Interface edits in a nanobody designed against the ParE toxin

The starting design was a 118-residue nanobody (VHH), modelled against a mostly helical face of ParE, the toxin of a type II parDE toxin-antitoxin system from Opitutae. All structures and outcomes were computed, and none was measured.

Target sequence: MRIILRREAEIELIAAAQYYESIRPGLGAAFLNEAENAFGALVQFPAQWRVIQANVRRGLLRRFPYAFYYWEKIPREELEILSISHSKRHPLYWISRHES

Starting binder sequence: EVQLVESGGGLVQPGGSLRLSCAASGYNFRYYEMGWYRQAPGKGREFVAAIGLFGGTDYADSVKGRFTISRDNSKNTVYLQMNSLRAEDTAVYYCAAQSVLNPSERYWGQGTQVTVSS

A model of the two together, with the target as the first chain:
């Protein structure tokens, strides 16, 4: 089981990391490290977060107000992260990524 | 800080395949977007492919479906698998690394020659 970020999600992740790094040196690295740890936990426990729409699940980072949306690509044994956004953003803003 | 060394270039017939490697050394390789660029004689350097921290990829239209970029963070290495090579793919191929946390920080390798001729 491996983690893949959709390109749009990687862009969002990088933008968030750059934002935090601009607030304080090292904070962007902390954000990326927490995201990596959260994604690593998905490899061990892919169903730990509830399904919110179709087959997509919503997880939350602990120390940063960010949500990530993911689904399991069968039979490829991949977990794909569709989006990563501030947790107050509209929860379905990513829906067109899943349909395309 | 980051040093990039390309390998795997060479002479190949049209329709053939090559796999390029780019070995990186330096701190925080994990936080760099990696890419491949190429420069043909008398032309500017052009984008070929990029791969993000967690595997998101992007390709130039001219190589989509023929080239595949990948990365192995445990080996600090980026690869470019080139299939169905054409004469117009002849160029020096450069590996590039760009810090996501400091976007002005970018590094280039010295390049590896790829020649496609019959």

Residues are numbered sequentially along each chain, not by an antibody scheme. In the binder's CDR1 loop, R30 and E33 formed salt bridges with target E36 and R7, respectively, while Y31 rested on target A29 and L32. E33 also lay near the like-charged target E10. In CDR2, L53 touched target L32, F54 lay against target L5, L13, E36 and F39, and both hydrogen-bonded to target E10 through their backbones. In CDR3, V100 met target I14 and Q18, and L101 covered target A17, E21, G28, A29 and L32. Each round edited the best design so far, called the parent sequence.

Round 1 combined F54V in CDR2 with L101I in CDR3. Both original residues packed broadly, and F54 also shared a backbone hydrogen bond with target L5. The pair appeared to leave predicted affinity far lower, and was dropped. No reliable pose emerged. Both replacements branch close to the backbone and may have fitted poorly, but their effects could not be separated.

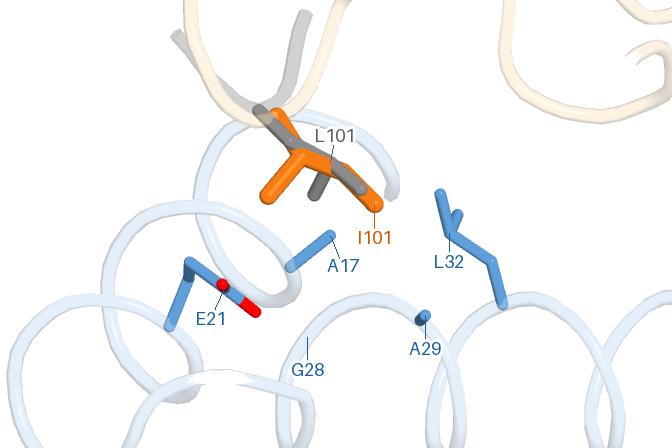
L101I beside target A17, E21, G28, A29 and L32, with the old side chain gray, the new one orange and target residues blue. These views use one predicted model apiece and draw its polar contacts as dashes; the text counts only contacts that most of the models share.

Round 2 made F54L, replacing the ring that lay against target L5, L13, E36 and F39. The variant was predicted to bind less avidly than the parent sequence and was not kept. Its placement was uncertain. Leucine is also hydrophobic, so the size or flat shape of the ring probably mattered.

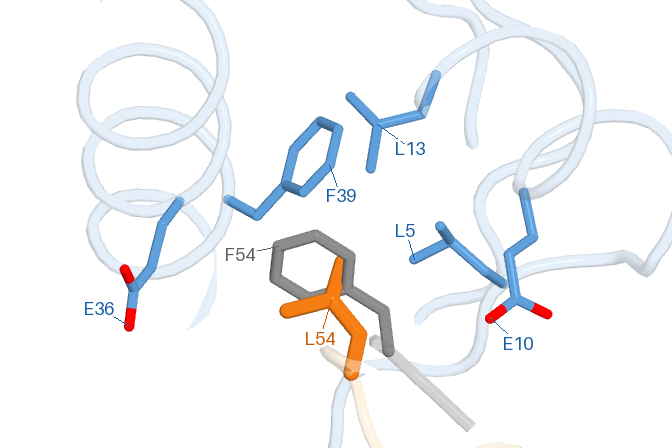
F54L with target L5, E10, L13, E36 and F39.

Round 3 paired V100T with L101A in CDR3, where valine touched target I14 and leucine spanned the patch around target A17 and L32. Predicted binding moved sharply downward, and the parent sequence stood. The variant could not be placed with confidence. Threonine adds polarity and alanine removes most of a side chain, so either could have eroded nonpolar packing.

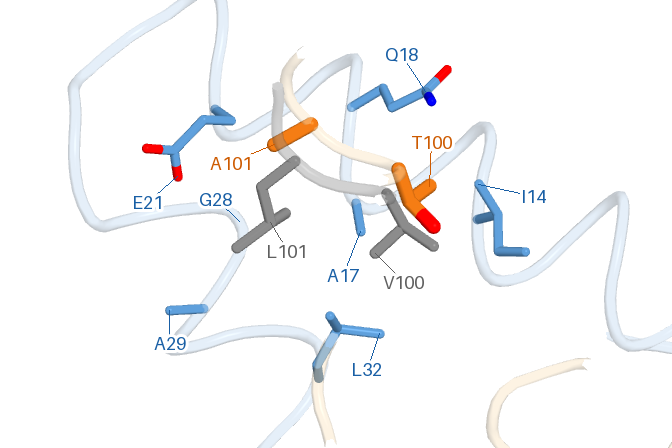
V100T and L101A laid onto the earlier pose, with target I14, A17, Q18, E21 and L32.

Round 4 introduced G55L at a CDR2 glycine that only grazed target L5 and E10. With this edit, the target was expected to find the binder an essentially unchanged partner, and glycine stayed. The leucine merely brushed target R2, suggesting that it buried little surface.

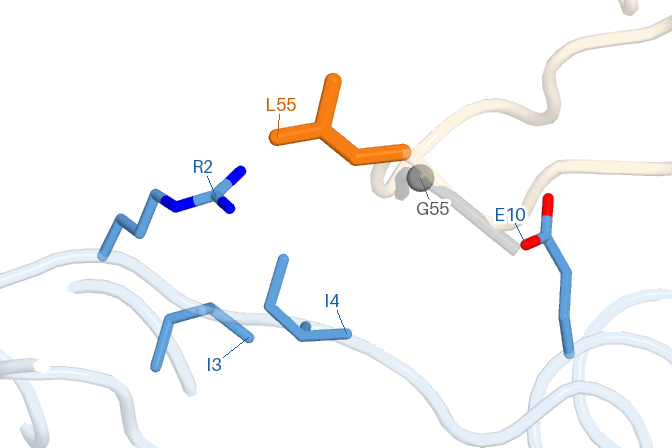
G55L with target R2, I3, I4 and E10.

Round 5 tested F54R, exchanging the ring beside target L5, L13 and F39 for a charged side chain. Relative to the parent sequence, the edit was predicted to strongly disfavor complex formation, and it was discarded. No dependable structure was obtained. The cost of burying a charge among nonpolar residues was a plausible cause.

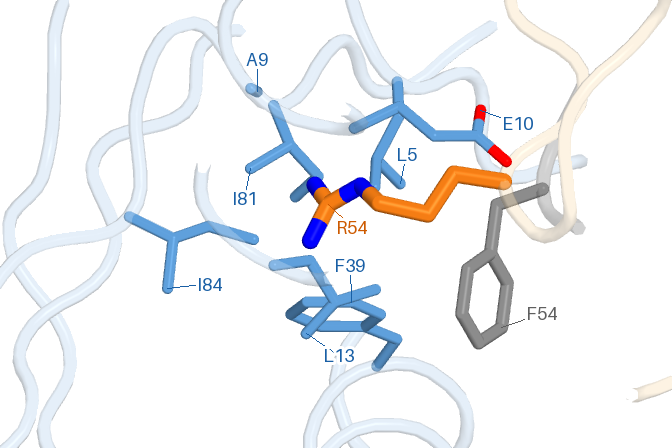
F54R laid onto the earlier pose, with target L5, A9, E10, L13, F39, I81 and I84.

Round 6 made L53P in CDR2, where leucine touched target L32 and its backbone bonded to target E10. The edit appeared to leave predicted affinity higher, and it entered the parent sequence. Proline, which lacks a backbone NH, gave up those contacts and settled against target I14. Binder Y31 gained hydrogen bonds to target E36 and the backbone of target N33, and binder F54 reached target L32. The rigid proline may have shaped the loop so that nearby aromatic residues seated better.

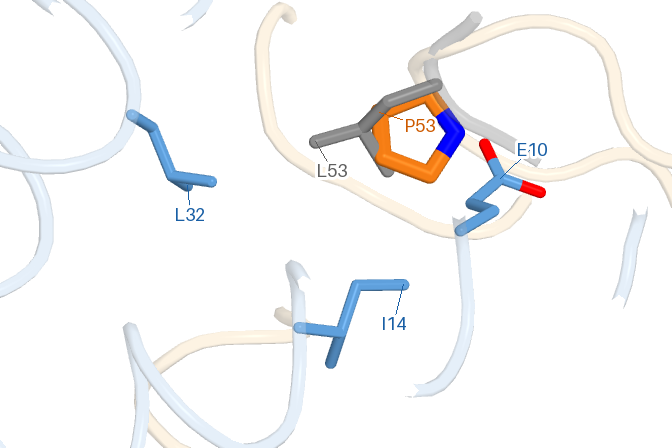
L53P with target E10, I14 and L32.

Round 7 introduced G56S at a CDR2 glycine whose backbone bonded to target E10. The variant was predicted to bind more avidly than the parent sequence and replaced it. Serine lay against target R7 and E10 and hydrogen-bonded to both through its side chain and backbone. Binder P53 also gained packing with target E10, and binder F54 with target F39. A small hydroxyl group probably suited this charged site because it can both donate and accept hydrogen bonds.

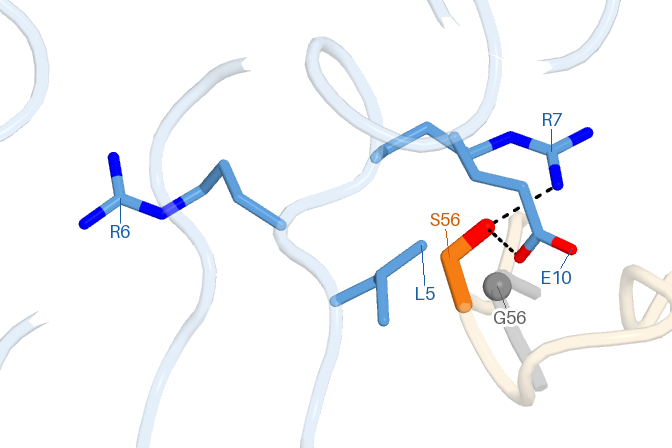
G56S with target L5, R6, R7 and E10.

Round 8 tested F54V alone, at a ring that now touched target L5, E10, L13, L32, E36 and F39. Computed binding shifted steeply downward, so phenylalanine was retained. Valine kept the contacts with target L5, E10 and L13 but lost the others. Despite some new packing elsewhere, binder Y31 lost its hydrogen bonds to target N33 and E36, and binder G55 its bond to target E10. Valine was apparently too short to span the site.

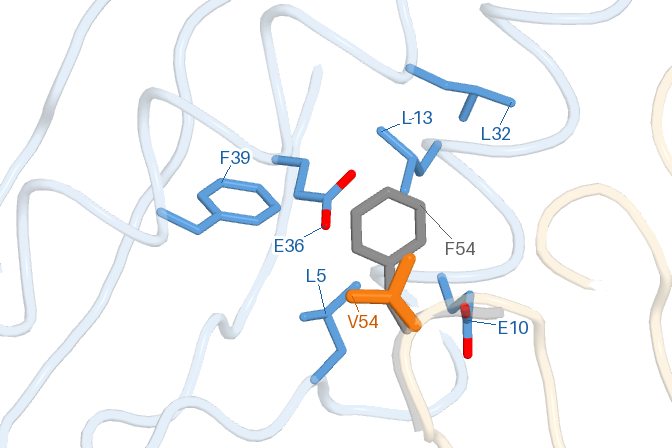
F54V with target L5, E10, L13, L32, E36 and F39.

Round 9 combined F54R, at the same broadly packed ring, with T57L, at a CDR2 threonine in marginal contact with target R7. With these edits, the target was expected to find the binder a much looser partner, and neither was kept. The pose was unresolved. Round 5 suggested that arginine could account for the loss, leaving the effect of T57L unknown.

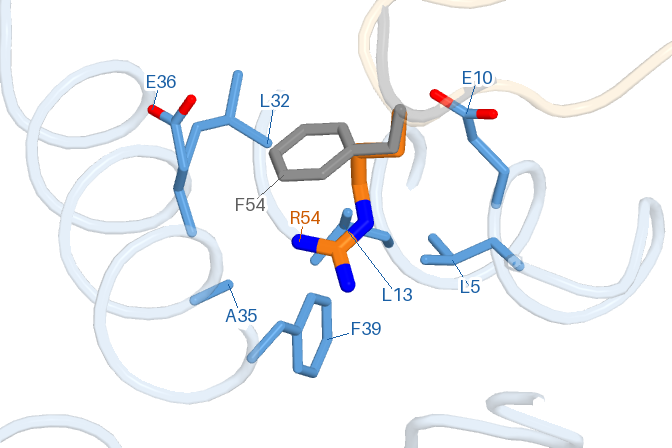
F54R laid onto the earlier pose, with target L5, E10, L13, L32, E36 and F39.

Round 10 paired T57S with D58Y, at CDR2 residues that each scarcely reached target R7. Relative to the parent sequence, the pair was predicted to favor complex formation, and both edits were carried forward. S57 remained peripheral, whereas Y58 lay against target R7. Binder P53 lost its packing with target E10, and binder S56 its backbone bond to target R7. Aromatic rings pair well with arginine, making tyrosine a plausible contributor, although neither edit was tested alone.

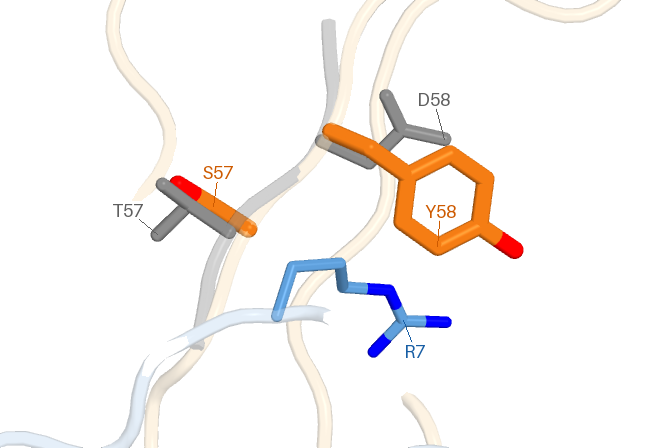
T57S and D58Y with target R7.

Round 11 made Y31L and E33T in CDR1. The tyrosine had touched target L32 and bonded to the backbone of target N33, while the glutamate formed a salt bridge with target R7. The edits seemed to leave modelled affinity far lower and were dropped. L31 only skimmed target L32, and T33 made no stable contact. Binder R30 also lost its bond to target N33, and binder S56 its hold on target R7. Shortening both side chains probably undid a connected set of contacts, with each edit's share unknown.

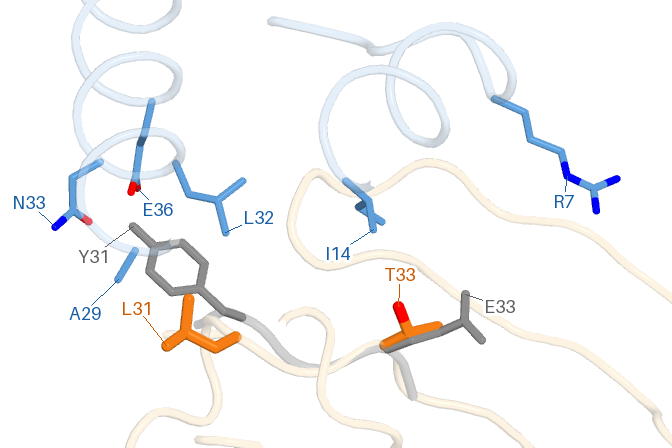
Y31L and E33T with target R7, I14, A29, L32, N33 and E36.

Round 12 combined G52H and Y58T in CDR2, where glycine lightly touched target R7 and E10 and tyrosine rested on that arginine. The variant was predicted to bind far less avidly than the parent sequence and was set aside. H52 packed against target E10, but T58 had no lasting contact. Binder E33 and S56 lost their interactions with target R7, although binder Y31 gained a bond to the backbone of target A29. Crowding by histidine, removal of the tyrosine ring, or both may have freed the arginine.

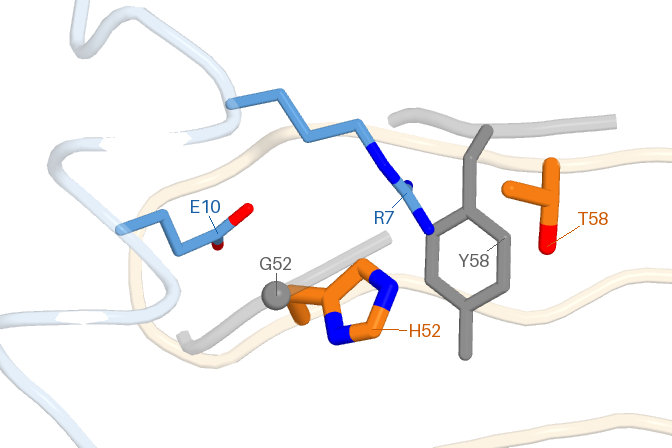
G52H and Y58T with target R7 and E10.

Round 13 placed a smaller residue, through G52S, at the same glycine beside target R7 and E10. The predicted direction of binding was downward, and glycine remained. Serine hydrogen-bonded to target E10, but the salt bridge from binder E33 to target R7 disappeared. Binder F54 gained contact with target I14 while losing its packing with target E36 and its backbone bond to target E10. Both variants at position 52 lost the salt bridge, suggesting little room for a side chain.

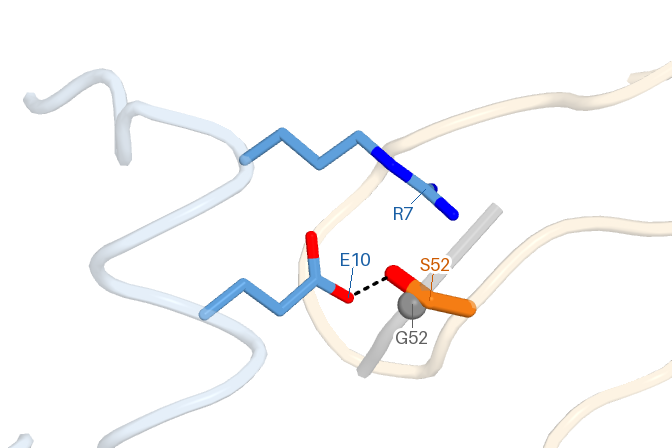
G52S with target R7 and E10.

Round 14 tested G55R at a glycine whose backbone now bonded to target E10. With arginine installed, the target was expected to find the binder about as tight a partner as before, and the parent sequence was unchanged. The backbone bond persisted and no new contact formed. As in round 4, the side chain probably pointed largely away from the interface.

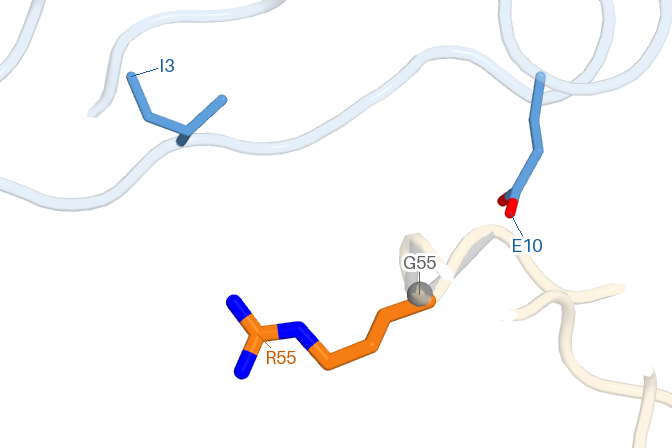
G55R with target I3 and E10.

Round 15 paired Y31L with S56R, changing the tyrosine at target L32 and N33 and the serine bonded to target R7 and E10. Relative to the parent sequence, the pair was computed to greatly disfavor complex formation, and it was rejected. L31 touched target A29, while R56 lay against target R7 and E10 and bonded to the backbone of target L5. Binder Y58 traded its packing with target R7 for a bond to target E10, and the binder lost both the E33 salt bridge and the F54 backbone bond. Either edit could have contributed by disturbing these contacts.

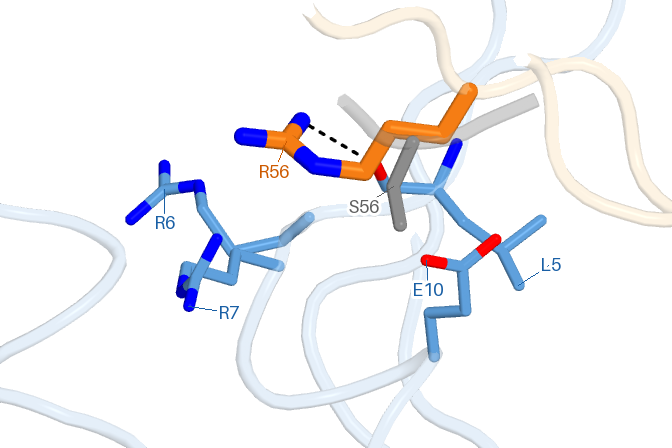
S56R from the paired variant, with target L5, R6, R7 and E10.

Round 16 isolated S56R, removing the hydroxyl that bonded to target R7 and E10. This edit alone appeared to leave predicted affinity far lower, so serine stayed. Arginine touched both residues but hydrogen-bonded to neither. Binder E33 and Y58 again lost hold of target R7, and binder F54 lost its backbone bond to target E10. A bulky positive group beside the target's arginine probably disrupted the surrounding network.

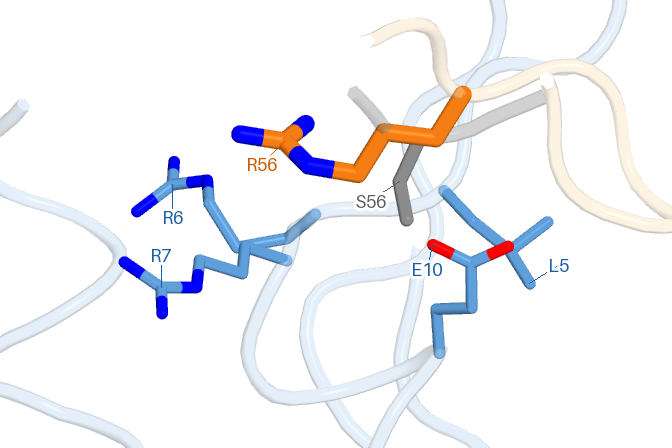
S56R alone, with target L5, R6, R7 and E10.

Round 17 made L101F at the CDR3 leucine covering target A17, E21, G28, A29 and L32. Modelled binding moved downward, and leucine was kept. Phenylalanine touched the same residues, while binder Y31 lost its bond to the backbone of target N33. The local contacts did not explain the decline, though the larger ring may have shifted the binder.

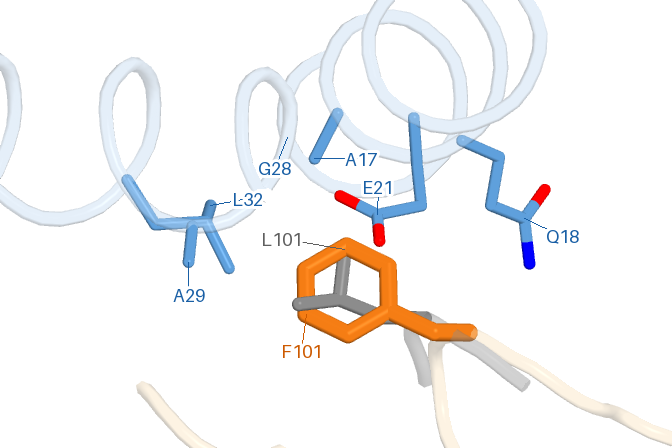
L101F with target A17, Q18, E21, G28, A29 and L32.

Round 18 introduced V100R in CDR3, where valine rested on target I14 and its backbone bonded to target Q18. With this edit, the target was expected to find the binder a far looser partner, and valine was retained. No trustworthy pose was found. A long, charged side chain probably fitted poorly at this compact nonpolar contact.

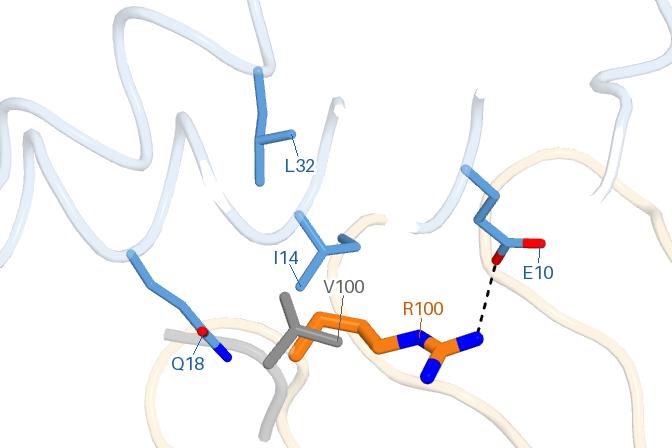
V100R with target E10, I14, Q18 and L32.

The best design overall came from round 10 and carried L53P, G56S, T57S and D58Y, all in CDR2. It was predicted to bind far better than the starting design, and its interface was modelled with confidence.

Final binder sequence: EVQLVESGGGLVQPGGSLRLSCAASGYNFRYYEMGWYRQAPGKGREFVAAIGPFGSSYYADSVKGRFTISRDNSKNTVYLQMNSLRAEDTAVYYCAAQSVLNPSERYWGQGTQVTVSS

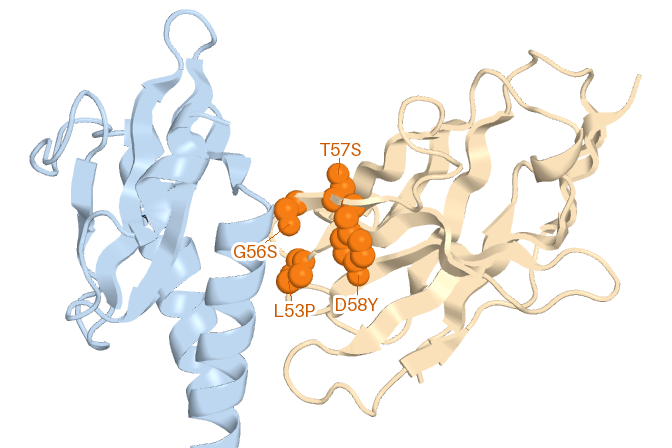
The whole final complex, with the target pale blue, the binder pale orange and the side chains changed by L53P, G56S, T57S and D58Y as orange spheres.

The predictions favored a binder that combined well-fitted hydrophobic side chains with a polar network around target R7 and E10. Binder F54 spanned the site around target L5, L13 and L32, and both smaller aliphatic residues and arginine fared worse. Proline was preferred to leucine at position 53, beside target I14. In CDR3, the predictions favored valine over arginine at position 100 and leucine over phenylalanine at position 101.

Around target R7 and E10, the favored binder had glycine at 52, a small hydrogen-bonding serine at 56, an acidic residue at 33 and an aromatic ring at 58. Support for the last two, and for Y31 against target L32 and N33, came only from paired edits. Binder R30 kept its salt bridge with target E36 but was never varied, position 57 stayed peripheral, and position 55 accepted large side chains without benefit. The changes to avoid, by these predictions, were shrinking the ring at 54, placing arginine at 54, 56 or 100, and crowding position 52 or 101.